Fitting a nanobody to a clostridial peptidase A2 domain

This site poses a mixed chemical problem. Aliphatic and aromatic side chains lie near a polar stretch of helix and an acidic loop, so a binder must cover greasy surface while giving polar groups partners worth trading water for.

The target is a peptidase A2 domain-containing protein from Clostridium: MSINLSLRDGIPFITAEFINDNNKIFTKNILIDTGAGSSILSSNIAIEIGLTPGPNDVINRVRGVGGYEFVYQKSIDKIKISDTEVCDFTIEVGDMDYGFDIDGILGTDFLRASKAIIDMNKLMIRFKNNVSEDVE

The starting nanobody, our first lead, is: EVQLVESGGGLVQPGGSLRLSCVGSGRITSSTSMGWYRQAPGQEPEFLARILSNGIELYADSVKGRFTISRDLAKSTVYLQMDYLKPEDTAVYYCNAESKREGYDAWGQGTQVTVSS

In silico complex, binder last:
């Protein structure tokens, strides 16, 4: 239901699973960033689940945690956080070798698609599509 | 400090081939992403190809299937193999190297490529 955010130097990280072409990878190094318009997955992680550049891929520069990145755009089958799934999601793939442990960024595109509610006081995130009917 | 020097430009007939080289000095490492751009007079710079730090190659639509990027980290060098050259490929070709980990974004001075009969 609600998932703990892990602060590293004041920056919130979460564990997520990335699933594509019957391959999956699980990582705790996913940054939640309300200041990013696009979600980005590390190319090192992405290639392990078959998200490699193709002839029709769109190449852009997007704003990330380390500035602007060259990325290619892919459709990923599923992103899973606990019981919440976002399917057929458009994600950017690029370099994330910034000198600290980061495998991806979930930006506002994902946060809106997952109907995320972030509680910075409790350091928790929850997703409306799995919200209990309880009156709070 | 990273400095880049392009070479291999010149005059070539349509349908011909050229191989550009860009040799870097300084801290070019496995964290370095390297790429090629071109600019014709009066035009905006055009992205052509990039090799990411992990070796993934990205290509602009205008050059897919004709241009191939490669690198040799031991020689601090990135290459652009250009095949089936057309008059519209005439431009100054620039090399770029960037590392977020090392904190640099370096550009070469460019090499002229002219495709003409």

Numbering runs sequentially along each chain rather than by an antibody scheme, and every mutation is in the binder. All structures and verdicts here are computed, not measured.

N54 in CDR2 hydrogen-bonds to S43 and N44 on a target helix. Would N54→Y give a better predicted binder? Result: no, a far worse one. The model cannot place this variant reliably, perhaps because a ring is too bulky beside the helix.

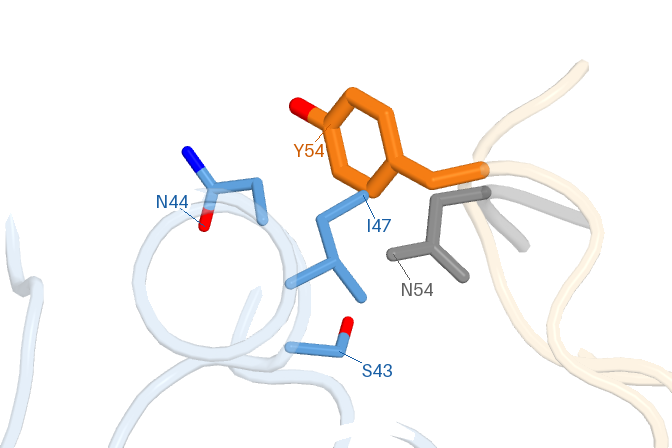
N54→Y beside target S43, N44 and I47, with the old side chain gray, the new one orange and the target blue. Here and below, any dashes link polar atoms that lie close in one sampled model; the text follows the consensus of the predictions, so the two can differ.

S31 in CDR1 only grazes target D97. Is the S31→G variant expected to bind more or less avidly than the current lead? Result: about equally. Glycine grazes D97 too, so the hydroxyl seems to add little.

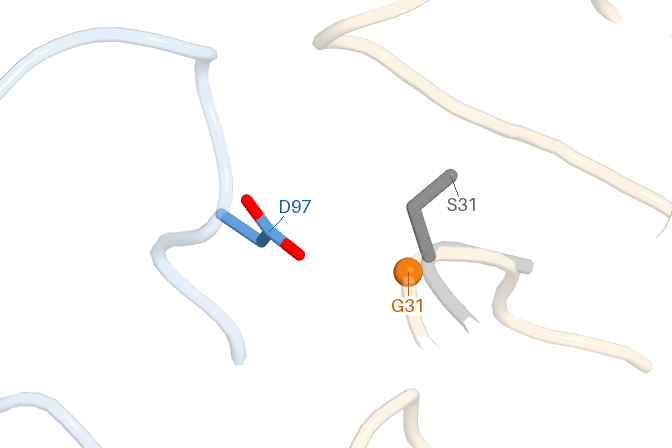
S31→G near target D97.

Back at N54, with its hydrogen bonds to target S43 and N44, is N54→Q a predicted gain, loss or wash? Result: a loss. No trustworthy pose emerges. Glutamine keeps the amide, but its extra carbon may overshoot those partners.

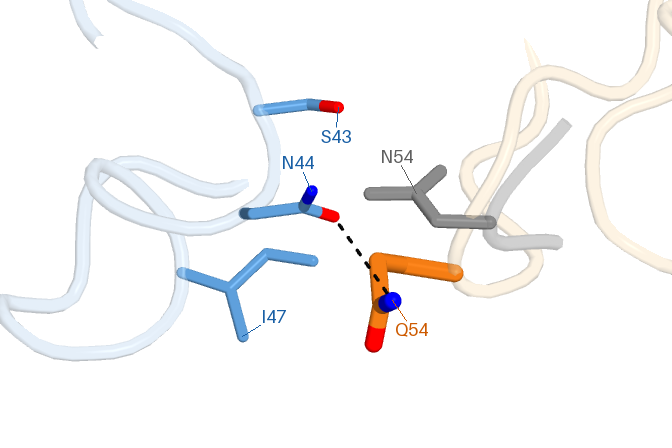
N54→Q beside target S43, N44 and I47.

K100 in CDR3 lies against target G66, E69 and Y98, forms a salt bridge with E69 and hydrogen-bonds to the Y68 backbone. What happens to predicted binding with K100→E? Result: it gets much weaker. The complex becomes uncertain, plausibly because reversing the charge turns attraction to E69 into repulsion.

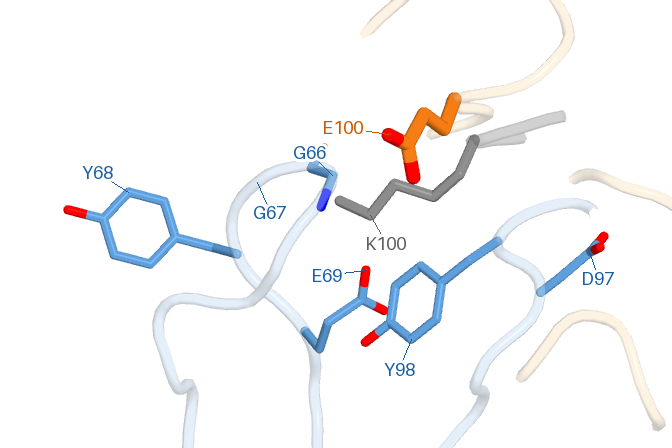
K100→E near target G66, Y68, E69, D97 and Y98.

Y59 in CDR2 just brushes target I59. Would Y59→L make a better binder in the model? Result: no, an equivalent one. Leucine brushes the same residue, and binder I56 loses touch with target I47 at no evident cost. The ring appears dispensable.

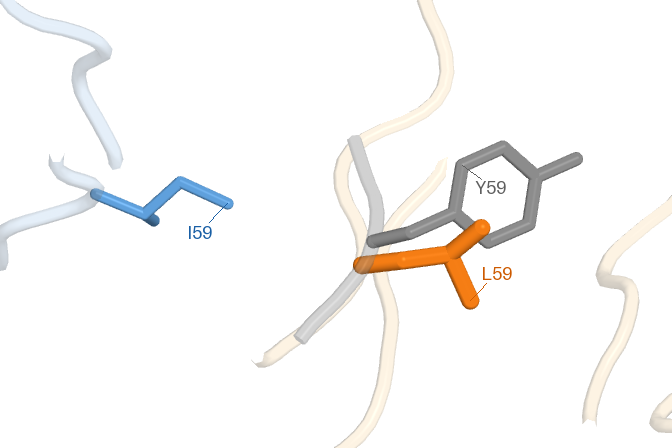
Y59→L near target I59.

I56 in CDR2 rests on target I47, P53 and Y72. Should we expect I56→H to bind more or less avidly? Result: far less. The model finds no dependable arrangement. A flat, polar ring probably suits this greasy patch poorly.

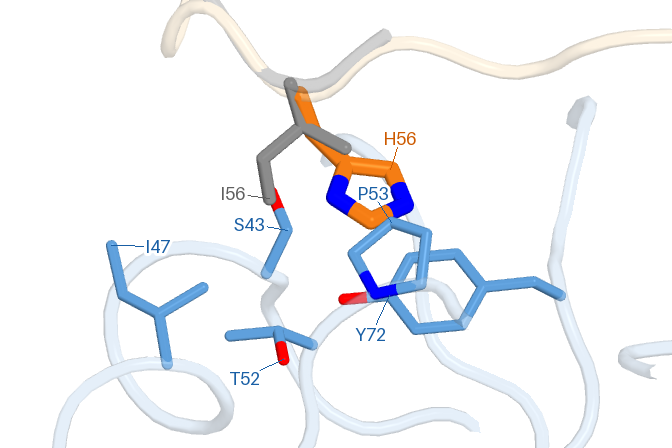
I56→H, overlaid on the earlier design's pose, near target I47, P53 and Y72.

N54 still bonds to target S43 and N44. Is N54→I a computed gain, loss or wash? Result: a wash, so asparagine stays. Isoleucine nestles against target S43, N44 and I47, apparently replacing hydrogen bonds with packing. Taken with tyrosine and glutamine, this suggests that compactness matters more here than polarity.

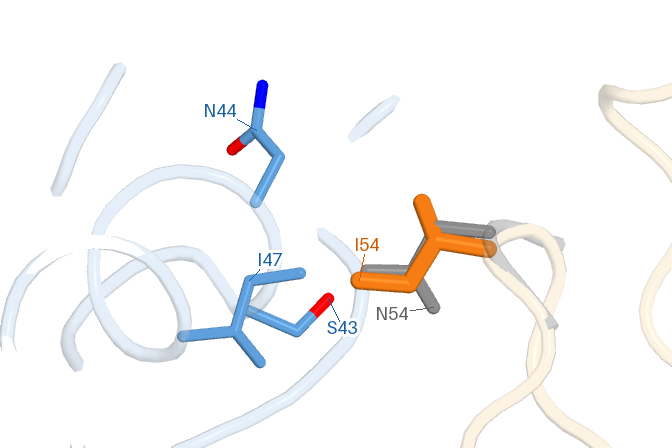
N54→I beside target S43, N44 and I47.

L52 in CDR2 makes only glancing contact with target S43 and D95. What does L52→F do to predicted binding? Result: it improves, and this variant becomes the current lead. The ring presses against target S43, F70, G94 and D95, likely filling space that leucine leaves open.

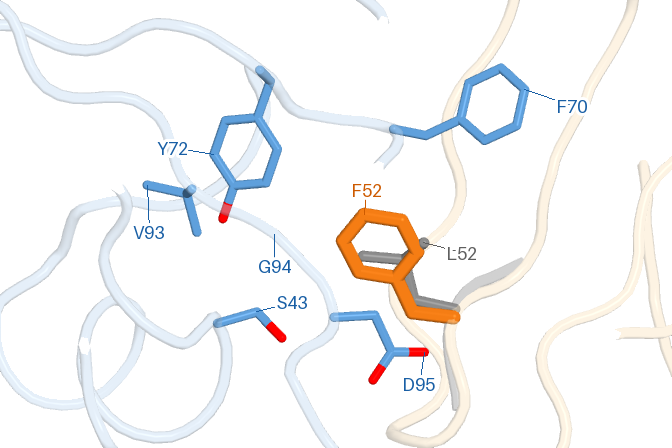
L52→F among target S43, F70, Y72, G94 and D95.

L58 in CDR2 now sits against target P53, I59 and Y72. Would L58→I give a better predicted binder? Result: yes, and it joins F52 in the lead. Isoleucine meets target I59, F70 and Y72, while binder F52 leaves F70 and K100 loses its salt bridge to target E69. Branching nearer the backbone may fit these strands better, though the contacts alone do not explain the gain.

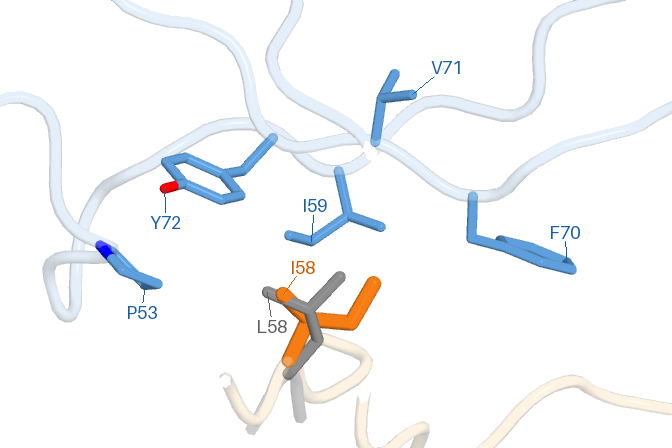
L58→I near target P53, I59, F70 and Y72.

R101 in CDR3 holds target D97 through a salt bridge and a backbone hydrogen bond, and leans on G99. Is R101→Y predicted to bind more or less avidly? Result: less avidly. Tyrosine lies against target Y98 and G99, but the D97 links vanish, as do binder K100's hydrogen bonds to the target backbone at G66 and Y68. Packing seems a poor substitute for this polar network.

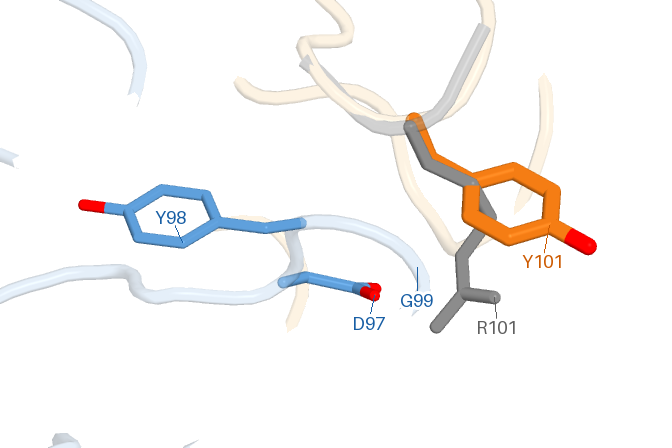
R101→Y near target D97, Y98 and G99.

I58 rests on target I59, F70 and Y72. In the model, is I58→Y a gain, loss or wash? Result: a large loss, with no credible pose. Since leucine and isoleucine both fit, tyrosine is probably too large.

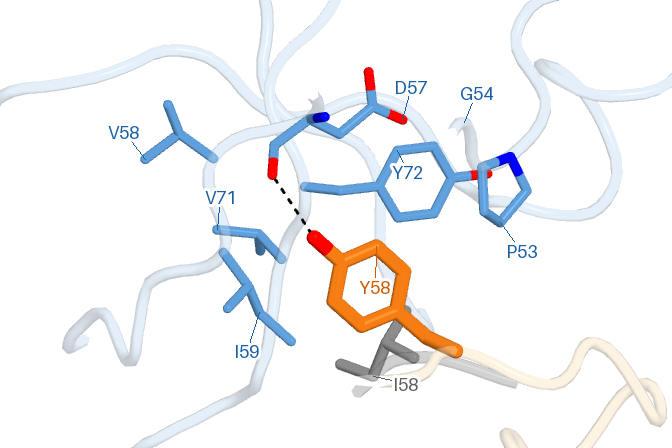
I58→Y near target P53, I59 and Y72.

F52 now contacts target S43, Y72, G94 and D95. What happens to computed binding with F52→L? Result: it gets much weaker, and the placement becomes unreliable. The starting design tolerates leucine here, so the benefit of I58 may depend on having the ring nearby.

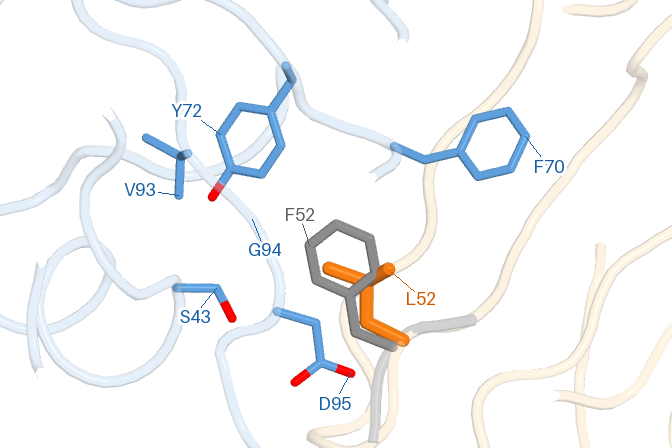
F52→L among target S43, Y72, G94 and D95.

S53 in CDR2 hydrogen-bonds to target D95 through both backbone and side chain. Would S53→R yield a better predicted binder? Result: yes, and the lead now carries F52, R53 and I58. Arginine keeps the backbone bond, forms salt bridges with target D95 and D97, and hydrogen-bonds to the backbone of D95 and M96. Binder K100 shifts from target G66, Y68 and E69 toward D97. A long, positive side chain appears to complement this acidic loop.

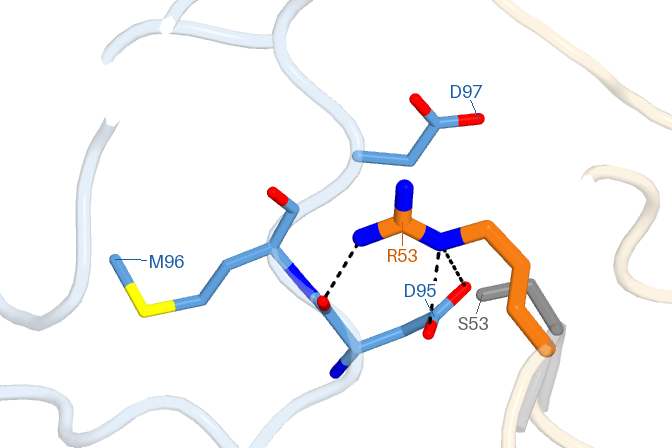
S53→R beside target D95, M96 and D97.

With R53 engaging target D95, M96 and D97, is R53→K expected to bind more or less avidly? Result: far less. Lysine keeps the backbone bond and still lies along both aspartates, but the salt bridges and side-chain hydrogen bonds disappear. Charge alone seems insufficient: arginine's broad guanidinium group can reach several acceptors at once.

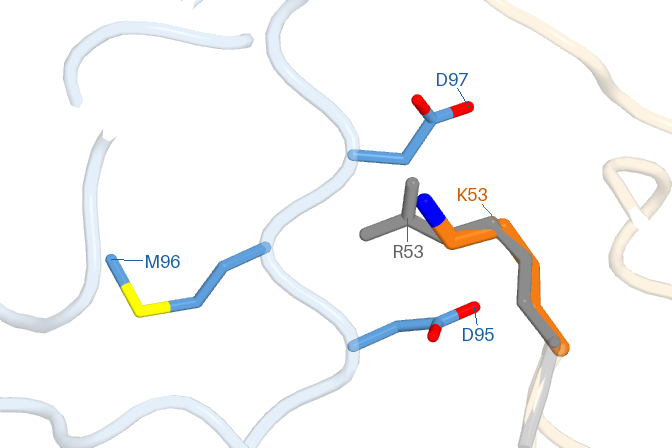
R53→K beside target D95, M96 and D97.

S31 still only skims target D97. Is S31→H a predicted gain, loss or wash? Result: a loss. Histidine touches and hydrogen-bonds to D97, while binder K100 and R101 pick up contacts with target G66 and G99, respectively. These additions do not explain the decline, although crowding around D97 is a possibility.

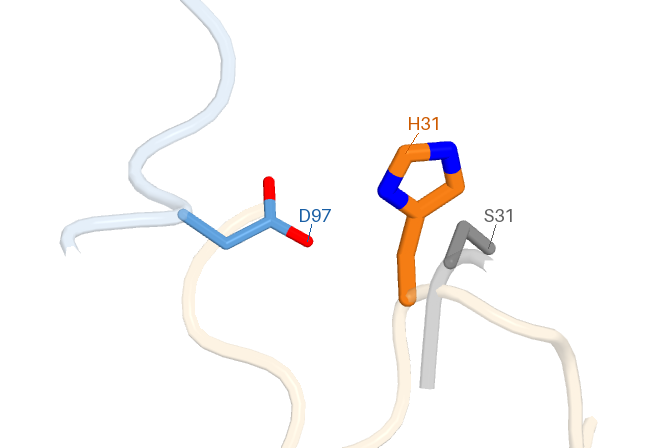
S31→H near target D97.

I56 now lies on target I47 and P53. What happens to modelled binding with I56→M? Result: it gets weaker. Methionine also reaches target S43, T52 and Y72, but binder F52 loses Y72, and binder I58 trades target I59 for P53. As histidine also fares badly, this spot may need a compact, branched hydrophobe that leaves its neighbours undisturbed.

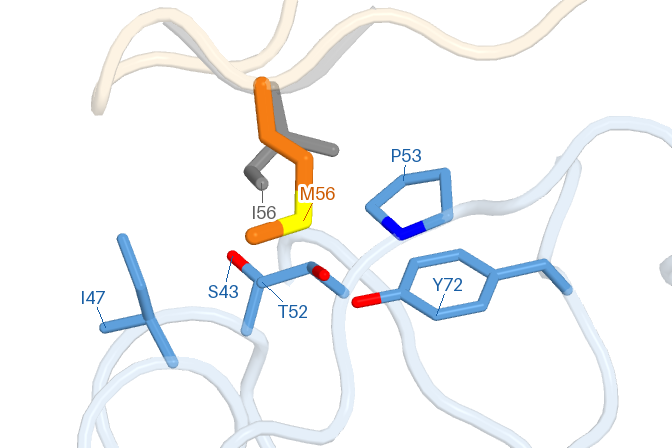
I56→M near target S43, I47, T52, P53 and Y72.

Y59 remains in faint contact with target I59. Would Y59→V give a better predicted binder? Result: no, an equivalent one, so tyrosine stays. Valine is just as peripheral, and binder K64 swaps a hydrogen bond to the target's P55 backbone for simple contact. Again, position 59 seems to matter little.

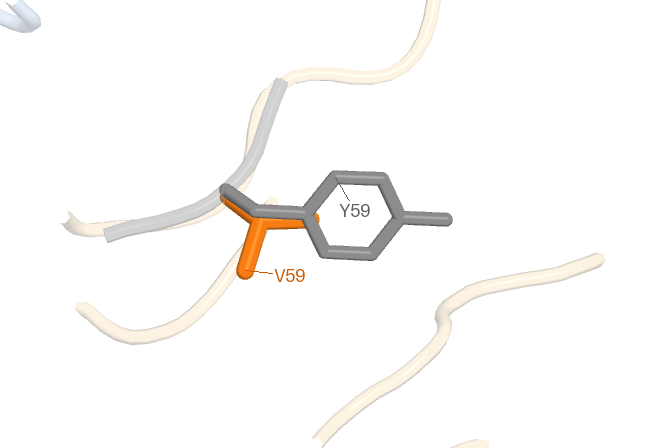
Y59→V, with no target residue close enough to be drawn.

The best design carries L52→F + S53→R + L58→I. It is predicted to bind far better than the start, with a confidently modelled interface.

Its sequence is: EVQLVESGGGLVQPGGSLRLSCVGSGRITSSTSMGWYRQAPGQEPEFLARIFRNGIEIYADSVKGRFTISRDLAKSTVYLQMDYLKPEDTAVYYCNAESKREGYDAWGQGTQVTVSS

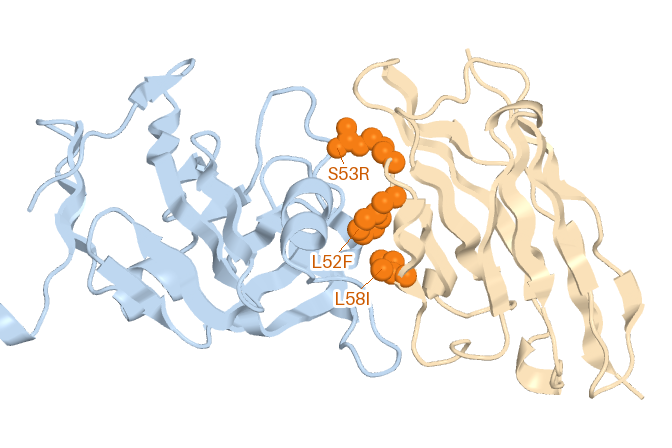
The final complex, with the target pale blue, the binder pale orange and the changed side chains as orange spheres.

What does this target want? The predictions favor an interface carried by CDR2: phenylalanine at 52 against target S43, Y72, G94 and D95, arginine at 53 for the acidic loop, and a compact residue, asparagine or isoleucine, at 54 beside the helix. They favor isoleucine at 56 over target I47 and P53, and at 58 over target I59, F70 and Y72. In the framework, Y37 and F47 also cover target F70 and K64 bonds to the target backbone, though no step tests them.

The predictions also favor keeping K100 and R101 in CDR3, although both are tested only before R53 arrives, and R101 is not among the final design's main contacts. Position 59 tolerates leucine or valine, and 31 is best left small. They argue against tyrosine at 54, 58 or 101, glutamine at 54, histidine at 31 or 56, methionine at 56, glutamate at 100, lysine at 53, and leucine at 52 once I58 is in place.